# Nanobody design against the Anaerotignum protease Prp

A binder at this site has to cover a mostly nonpolar, helical surface with polar and acidic residues around its edge. The chemical problem is to shield the aliphatic side chains from water without crowding them or burying an unpaired charge. The target is the ribosomal-processing cysteine protease Prp from Anaerotignum, and the binder is a nanobody. All structures and binding changes here are computed from modelled interfaces, and none is measured.

Target sequence: MTEITYTMENGRYTLEAKGHAGYDKHGNDIICAAISALLQMGWAGMERECYAKGEQKQEEGYFWFDCVVSDENRKEADTLMKAVIEGLKLIEEGAPEYLKVQQKGGGGNQN

Starting nanobody: DVQLVESGGGLVQAGGSLRVSCAASGRTESIIAMGWFRQAPGKEREFVAAILIGDDFTYYADSVKGRFTISRDSAKNTVYLQMNSLKPEDTAVYYCAALWPGEEEEKPRRRPLSYWGQGTQVTVSS

Computed backbone of the complex, before any changes:
């Protein structure tokens, strides 16, 4: 199971994925490949299309980025992030045993 | 409720090229991703390449980057794997896979949604 948490606020975008995301030793499952492709598309688009500045880290079973974009690129970055998240949510709906997607601050906290 | 049919496998000399195809039929309008996996004799099946159906974003295993290209014909729900600069270690059965999110009726029981073809043999001779 892959657990994804994300934020998008004021031109800053963060995403963290834990679990068997990306190509791994179980890489015989198109679900894992699709999750990995969406995550890579998110970072590649932020960096190359939205000119985001920040950091990215990827290891077996772990993917993370934290970046900011200028006001000029904010609309494009919002659109990209939303598209990635909607793609991940569609997978979650069909395969909830493989993926969980949560926005930080929305996970059941009352404050 | 999706069927996948691979074609285009065969025998090719090292350094050569080959293109395999995977046609999806049935309830294809909801497919999220398609991709290729391969299994060589005595080895576990491994990921080769995937394409996201909406954006056509592509993702490759490191072992094939720069040599293989996955692409899609959206009108036919068909994906292609163009394999260039083939090596004997690329010899394998190549399987097409598709990710389908589930029933149109929304949340019809949260089934695993991977569909697989029967595979096509690619053999690269030295």
């Amino acid at each position: 199971m892959t657990e994804i948490t994300y934020t998008m606020e004021n031109g800053r975008y963060t995403l963290e994925a834990k679990g068997h995301a990306g190509y791994d030793k179980h890489g015989n499952d198109i679900i894992c490949a699709a999750i990995s492709a969406l995550l890579q598309m998110g970072w590649a688009g932020m960096e190359r299309e939205c000119y985001a500045k920040g950091e990215q880290k990827q290891e077996e079973g772990y993917f993370w980025f934290d970046c900011v974009v200028s006001d000029e690129n904010r609309k494009e970055a919002d659109t990209l992030m939303k598209a990635v998240i909607e793609g991940l949510k569609l997978i979650e709906e069909g395969a909830p045993e493989y993926l969980k997607v949560q926005q930080k601050g929305g996970g059941g906290n009352q404050n | 409720d999706v069927q996948l049919v691979e074609s285009g496998g065969g025998l090719v000399q090292a350094g050569g090229s080959l293109r395999v195809s995977c046609a999806a039929s049935g309830r294809t309008e909801s497919i999220i991703a398609m991709g290729w996996f391969r299994q060589a004799p005595g080895k576990e099946r491994e990921f080769v390449a995937a394409i996201l159906i909406g954006d056509d974003f592509t993702y490759y295993a490191d072992s094939v980057k720069g040599r293989f290209t996955i692409s899609r014909d959206s009108a036919k729900n068909t994906v292609y794997l163009q394999m260039n600069s083939l090596k004997p270690e690329d010899t394998a059965v190549y399987y097409c896979a598709a990710l389908w999110p589930g029933e149109e009726e929304e949340k019809p029981r949260r089934r695993p949604l991977s569909y697989w073809g029967q595979g096509t043999q690619v053999t690269v001779s030295s």

Numbering is sequential along each chain rather than by an antibody scheme. Each step mutates the parent sequence, meaning the best design so far, and is compared with it.

Step 1. The binder takes aspartate in place of Ser30, methionine in place of Phe57 and lysine in place of Arg111. Only Phe57, in CDR2, has steady contacts, lying against the target's Ala37, Gln40 and Met41. The variant is predicted to bind far more weakly and is dropped. No reliable complex emerges, though a flexible methionine plausibly covers this helix less well than a flat ring.

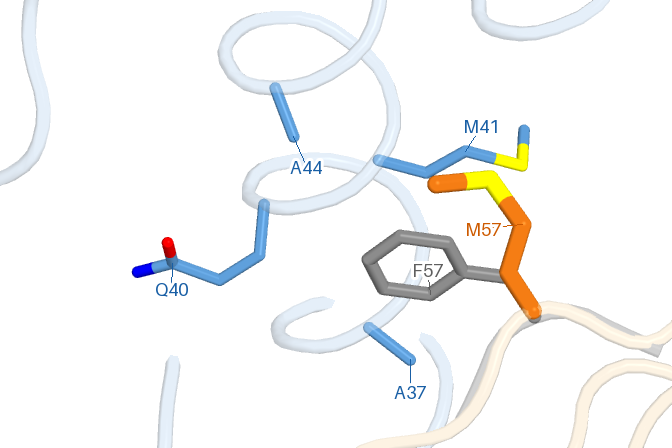
Methionine in place of Phe57, overlaid on the parent's pose near Ala37, Gln40 and Met41, with the old side chain gray, the new one orange and target residues blue. In every panel, a dashed line is a polar contact in that particular model; the description keeps to bonds found in a majority of the models.

Step 2. Glycine goes in place of Ile32, glycine in place of Ala50 and leucine in place of Asp55. On the target, Ile32 meets Ile91, Ala50 grazes Ile30 and Ala33, and Asp55 rests on Met41. These mutations are predicted to diminish binding sharply and are discarded. The binding mode becomes uncertain, perhaps because the glycines remove nonpolar surface and loosen CDR1 and CDR2.

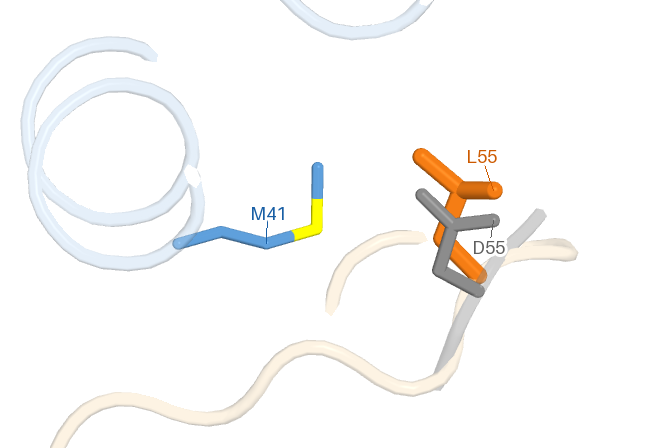
Leucine in place of Asp55, overlaid on the parent's pose beside target Met41.

Step 3. This variant has lysine in place of Tyr59, alanine in place of Lys107 and tyrosine in place of Leu113. Tyr59 covers the target's Ser36, Ala37 and Gln40, Lys107 forms a salt bridge with its Glu93, and Leu113 touches its Gly94. It is predicted to bind much more weakly, so the parent stays. With no dependable pose, the cause is unclear, but a charged chain may be a poor substitute for the tyrosine ring on an uncharged patch.

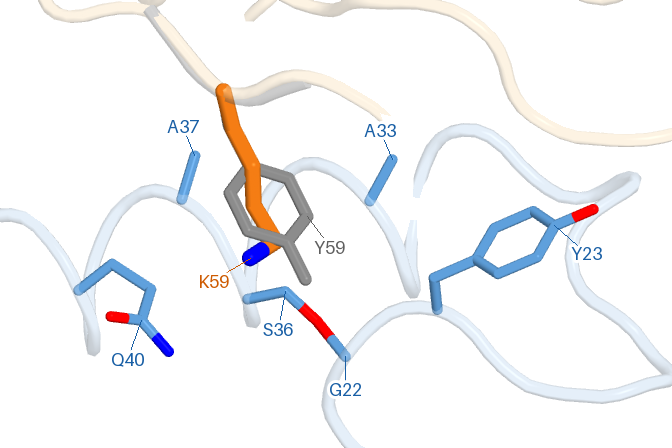
Lysine in place of Tyr59, overlaid on the parent's pose near target Ser36, Ala37 and Gln40.

Step 4. The mutations are phenylalanine in place of Ile32, isoleucine in place of Pro101 and histidine in place of Lys107. Ile32 contacts the target's Ile91, Pro101 skims its Leu90 and Gly94, and Lys107 pairs with its Glu93. Together they are predicted to boost binding, and all enter the parent sequence. Phe32 reaches target Ala34, Leu38, Gly87 and Ile91, while Ile101 settles against Leu90 and Ile91. His107 has no lasting contact, so added nonpolar burial between the helices probably outweighs the lost salt bridge.

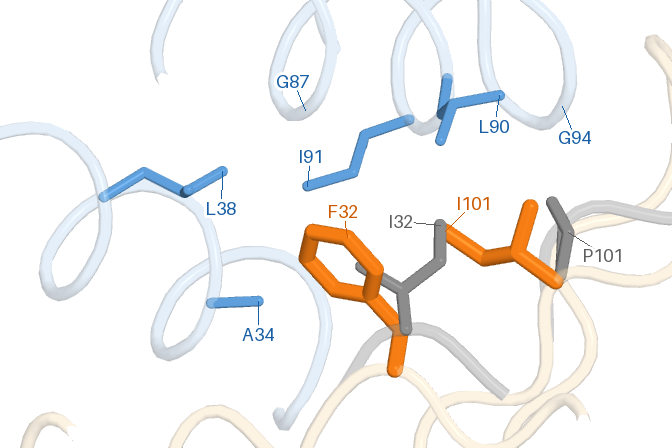
Phenylalanine in place of Ile32 and isoleucine in place of Pro101, with target Ala34, Leu38, Gly87, Leu90 and Ile91.

Step 5. Isoleucine is tried in place of Leu52, with lysine in place of Arg109. Leu52 spans the target's Ala34, Ala37, Leu38 and Met41, whereas Arg109 only brushes its Glu93 and Pro96. The design is predicted to bind more weakly and is set aside. Lys109 makes no steady contact, and Ile52 keeps the alanines but loses Leu38 and Met41. Branching nearer the backbone may shorten its reach, a cost that new contacts elsewhere do not appear to offset.

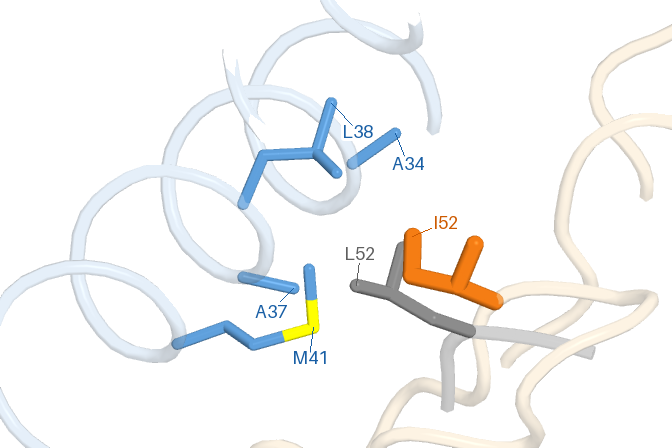
Isoleucine in place of Leu52, with target Ala34, Ala37, Leu38 and Met41.

Step 6. The binder receives tyrosine in place of Phe32, methionine in place of Leu52 and tryptophan in place of Phe57. Phe32 sits between the target's helices, Leu52 lies along its Ala34 to Met41 stretch, and Phe57 covers its Ala37, Gln40, Met41 and Ala44. The combination is predicted to diminish binding greatly and is not kept. Trp57 retains the same partners, but Met52 loses target Met41, and Tyr32 leaves Ala34, Leu38 and Gly87 to lie on Leu90 and Ile91. Its hydroxyl may be unwelcome in the nonpolar groove.

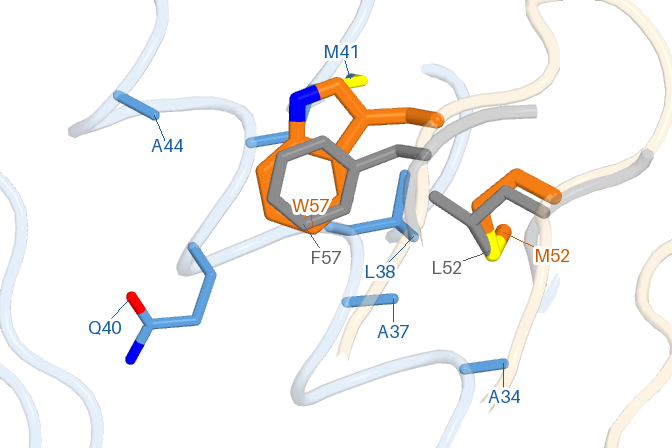
Tryptophan in place of Phe57 and methionine in place of Leu52, with target Ala37, Leu38, Gln40, Met41 and Ala44.

Step 7. CDR3 takes valine in place of Pro108, histidine in place of Arg109 and leucine in place of Arg111. The old residues make only glancing contact around the target's Glu93, Gly94 and Pro96. The result is predicted to bind far more weakly, leaving the parent unchanged. No credible pose is found. Such light contacts do not explain the loss, which may reflect altered loop shape or charge.

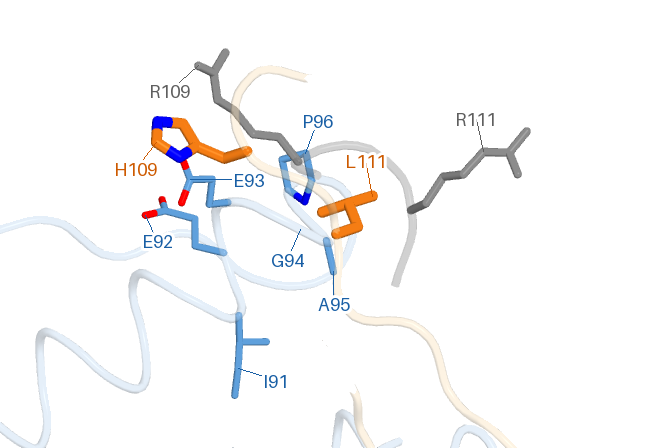
Leucine in place of Arg111 and histidine in place of Arg109, overlaid on the parent's pose near target Glu93, Gly94 and Pro96.

Step 8. Phenylalanine in place of Leu99 accompanies valine in place of Pro108 and lysine in place of Arg111. Leu99 nestles among the target's Ile30, Ile31 and Ile91, while the other two lie lightly near its Gly94. This set is predicted to diminish binding severely and is abandoned. The complex is poorly defined. A ring may crowd the isoleucines, although Val108, shared with step 7, is also suspect.

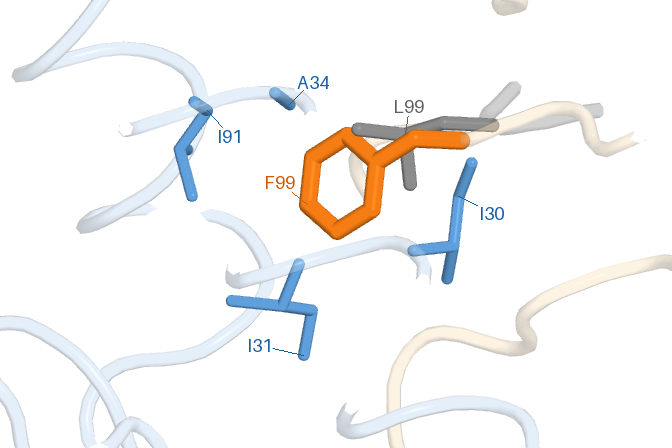
Phenylalanine in place of Leu99, with target Ile30, Ile31 and Ile91.

Step 9. Lysine in place of Arg111 is paired with valine in place of Pro112. Arg111 grazes the target's Gly94, and Pro112 contacts its Ile31 and Ala95. This design is predicted to bind more tightly and becomes the parent sequence. Lys111 remains peripheral, but Val112 adds target Ile91 and Gly94 to the proline's partners. The binder's Arg110 now lies against target Leu90 and forms a salt bridge with Glu93, suggesting that CDR3 seats better on the helix end.

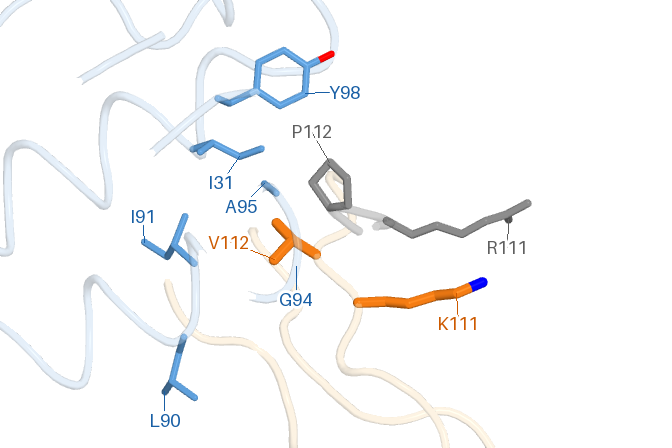
Valine in place of Pro112 and lysine in place of Arg111, with target Ile31, Ile91, Gly94 and Ala95.

Step 10. Arginine goes in place of Gly35, glycine in place of Ala97 and serine in place of Val112. Gly35 lightly and Ala97 more fully touch the target's Ile30, and Val112 meets its Ile31, Ile91, Gly94 and Ala95. The variant is predicted to bind much more weakly and is rejected. It has no trustworthy pose. Arginine may be too bulky beside Ile30, and the other mutations reduce nonpolar cover.

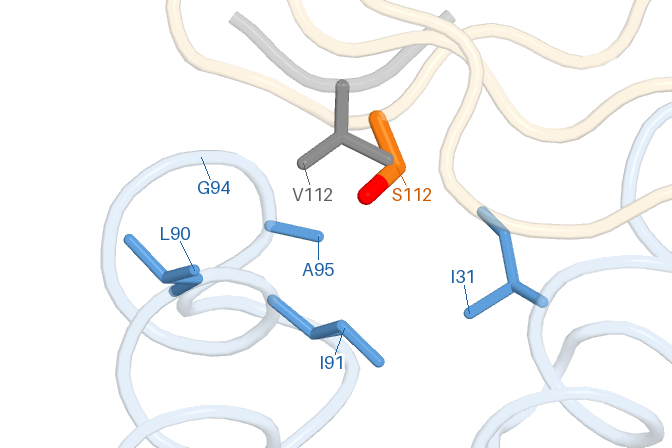
Serine in place of Val112, overlaid on the parent's pose near target Ile31, Ile91, Gly94 and Ala95.

Step 11. The design carries threonine in place of Met34, phenylalanine in place of Leu52 and histidine in place of Arg110. On the target, Met34 brushes Ile30, Leu52 contacts Ala37, Leu38 and Met41, and Arg110 engages Leu90 and Glu93. The mutations are predicted to diminish binding steeply, and none is retained. Placement is uncertain, but a ring may fit position 52 poorly, and histidine lacks arginine's reach and dependable charge.

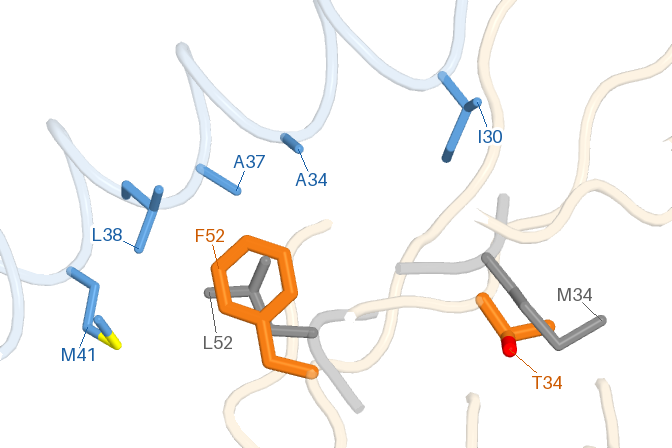
Phenylalanine in place of Leu52 and threonine in place of Met34, with target Ile30, Ala37, Leu38 and Met41.

Step 12. Alanine is put in place of Gly102 and aspartate in place of Ser114. Gly102 has no steady partner, and Ser114 skims the target's Ile30 and Ile31. Predicted binding is essentially unchanged, so the parent stands. Ala102 stays clear of the target and Asp114 just grazes Ile30, which probably explains the indifference.

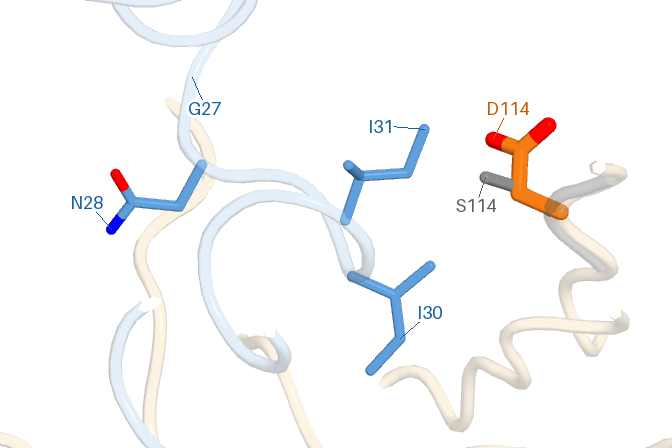
Aspartate in place of Ser114, with target Asn28, Ile30 and Ile31.

Step 13. The binder gets leucine in place of Glu103 and asparagine in place of Leu113, neither of which steadily touches the target in the parent. The variant is predicted to bind about as tightly and is not adopted. The new side chains also lack lasting contacts, so their chemistry likely matters little. A hydrogen bond involving the backbone appears between binder Arg110 and target Glu93, without evident benefit.

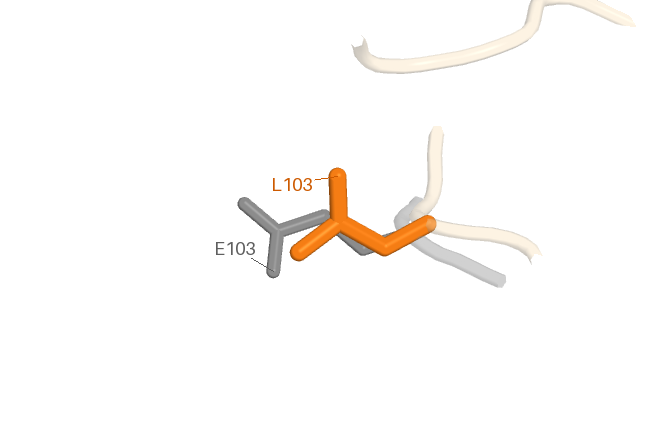
Leucine in place of Glu103, with no target residue close enough to be drawn.

Step 14. The mutations are tyrosine in place of Met34, methionine in place of Gly35 and tyrosine in place of Arg110. Met34 and Gly35 lie at the fringe of the target's Ile30, while Arg110 rests on its Leu90 and pairs with Glu93. They are predicted to diminish binding heavily and are discarded. No convincing complex forms. Tyrosine cannot make the salt bridge, and added bulk at 34 and 35 may disturb the nanobody's own packing.

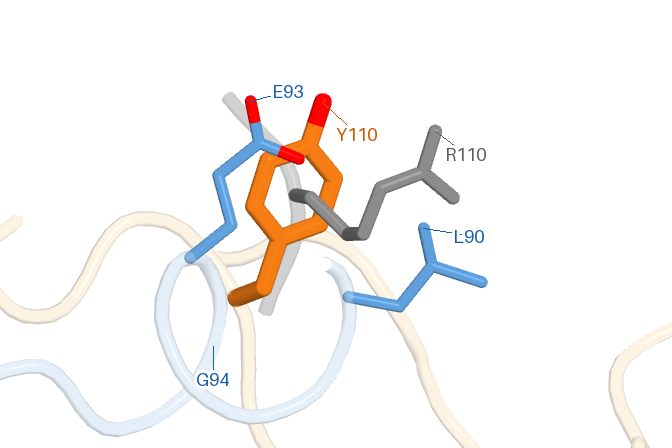
Tyrosine in place of Arg110, with target Leu90, Glu93 and Gly94.

Step 15. Aspartate goes in place of Glu29, alanine in place of Val112 and aspartate in place of Ser114. The binder's Glu29 has no steady contact, Val112 meets target Ile31, Ile91, Gly94 and Ala95, and Ser114 skims target Ile30 and Ile31. The design is predicted to bind more tightly and is the new parent sequence. Ala112 touches less surface but forms a backbone-to-backbone hydrogen bond with target Gly94. Binder Phe32 also gains target Leu90, and binder Phe47 gains a backbone hydrogen bond with target Asn28. Neither new aspartate makes much contact, and Asp114 seemed neutral in step 12, so a closer backbone approach at 112 is the likeliest explanation.

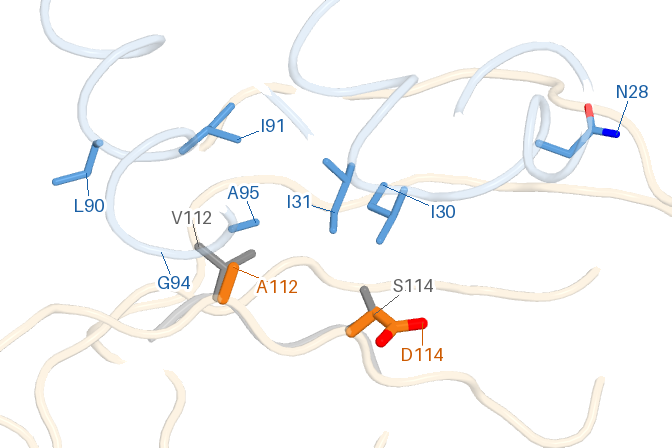
Alanine in place of Val112 and aspartate in place of Ser114, with target Ile30, Ile31, Gly94 and Ala95.

Step 16. CDR3 receives glutamate in place of Arg109, asparagine in place of Ala112 and asparagine in place of Asp114. On the target, Arg109 brushes Glu93, Ala112 bonds to Gly94, and Asp114 grazes Ile30. The set is predicted to diminish binding and is not carried forward. Asn114 rests on target Ile30 and Ile31, but Glu109 and Asn112 have no steady partners, and binder Ile101 and Arg110 both lose target Leu90. Asparagine may fit the helix end poorly, and glutamate may be repelled by Glu93.

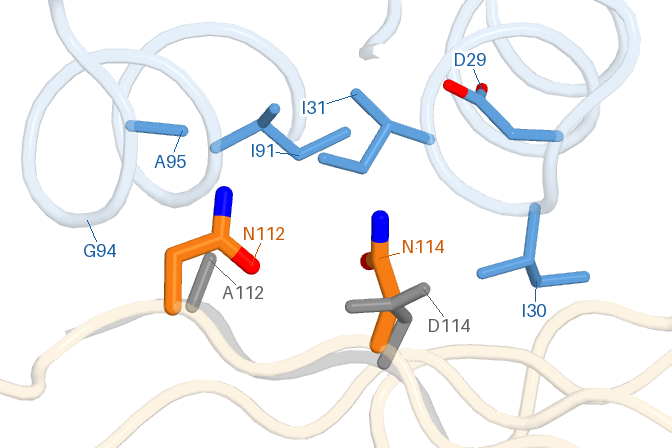
Asparagine in place of Ala112 and of Asp114, with target Ile30, Ile31, Gly94 and Ala95.

The best design overall comes from step 15 and combines the mutations of steps 4, 9 and 15. It has a confidently modelled interface and is predicted to bind far more tightly than the starting nanobody.

Final nanobody: DVQLVESGGGLVQAGGSLRVSCAASGRTDSIFAMGWFRQAPGKEREFVAAILIGDDFTYYADSVKGRFTISRDSAKNTVYLQMNSLKPEDTAVYYCAALWIGEEEEHPRRKALDYWGQGTQVTVSS

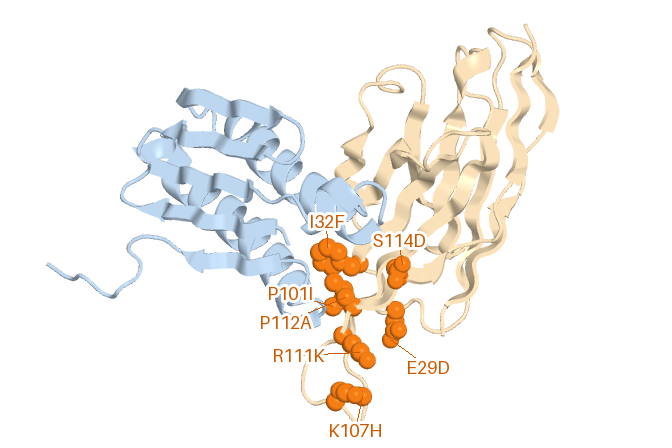
The whole final complex, with the target pale blue, the binder pale orange and side chains that differ from the start as orange spheres.

The predictions favor closely fitted nonpolar side chains at the center, though every step changes several residues and individual roles remain inferences. Binder Phe32 fills the groove lined by target Ala34, Leu38, Gly87, Leu90 and Ile91, with Ile101 alongside. Leucine at 52 and aromatic rings at 57 and 59 cover the target helix from Ser36 to Ala44. Binder Ala97 and Leu99 meet target Ile30, while framework Phe37, Arg45 and Phe47 hold the region around target Asn28.

At the rim, the predictions favor arginine at binder position 110, against target Leu90 and Glu93, and a small nonpolar residue at 112 that lets the backbone reach target Gly94. Binder positions 102, 103, 113 and 114 appear tolerant in the later designs. The changes to avoid, each seen only alongside other mutations, are glycine or tyrosine at 32, replacement of Leu52, Pro108 or Arg110, added bulk at 35 or 99, and polar side chains at 112.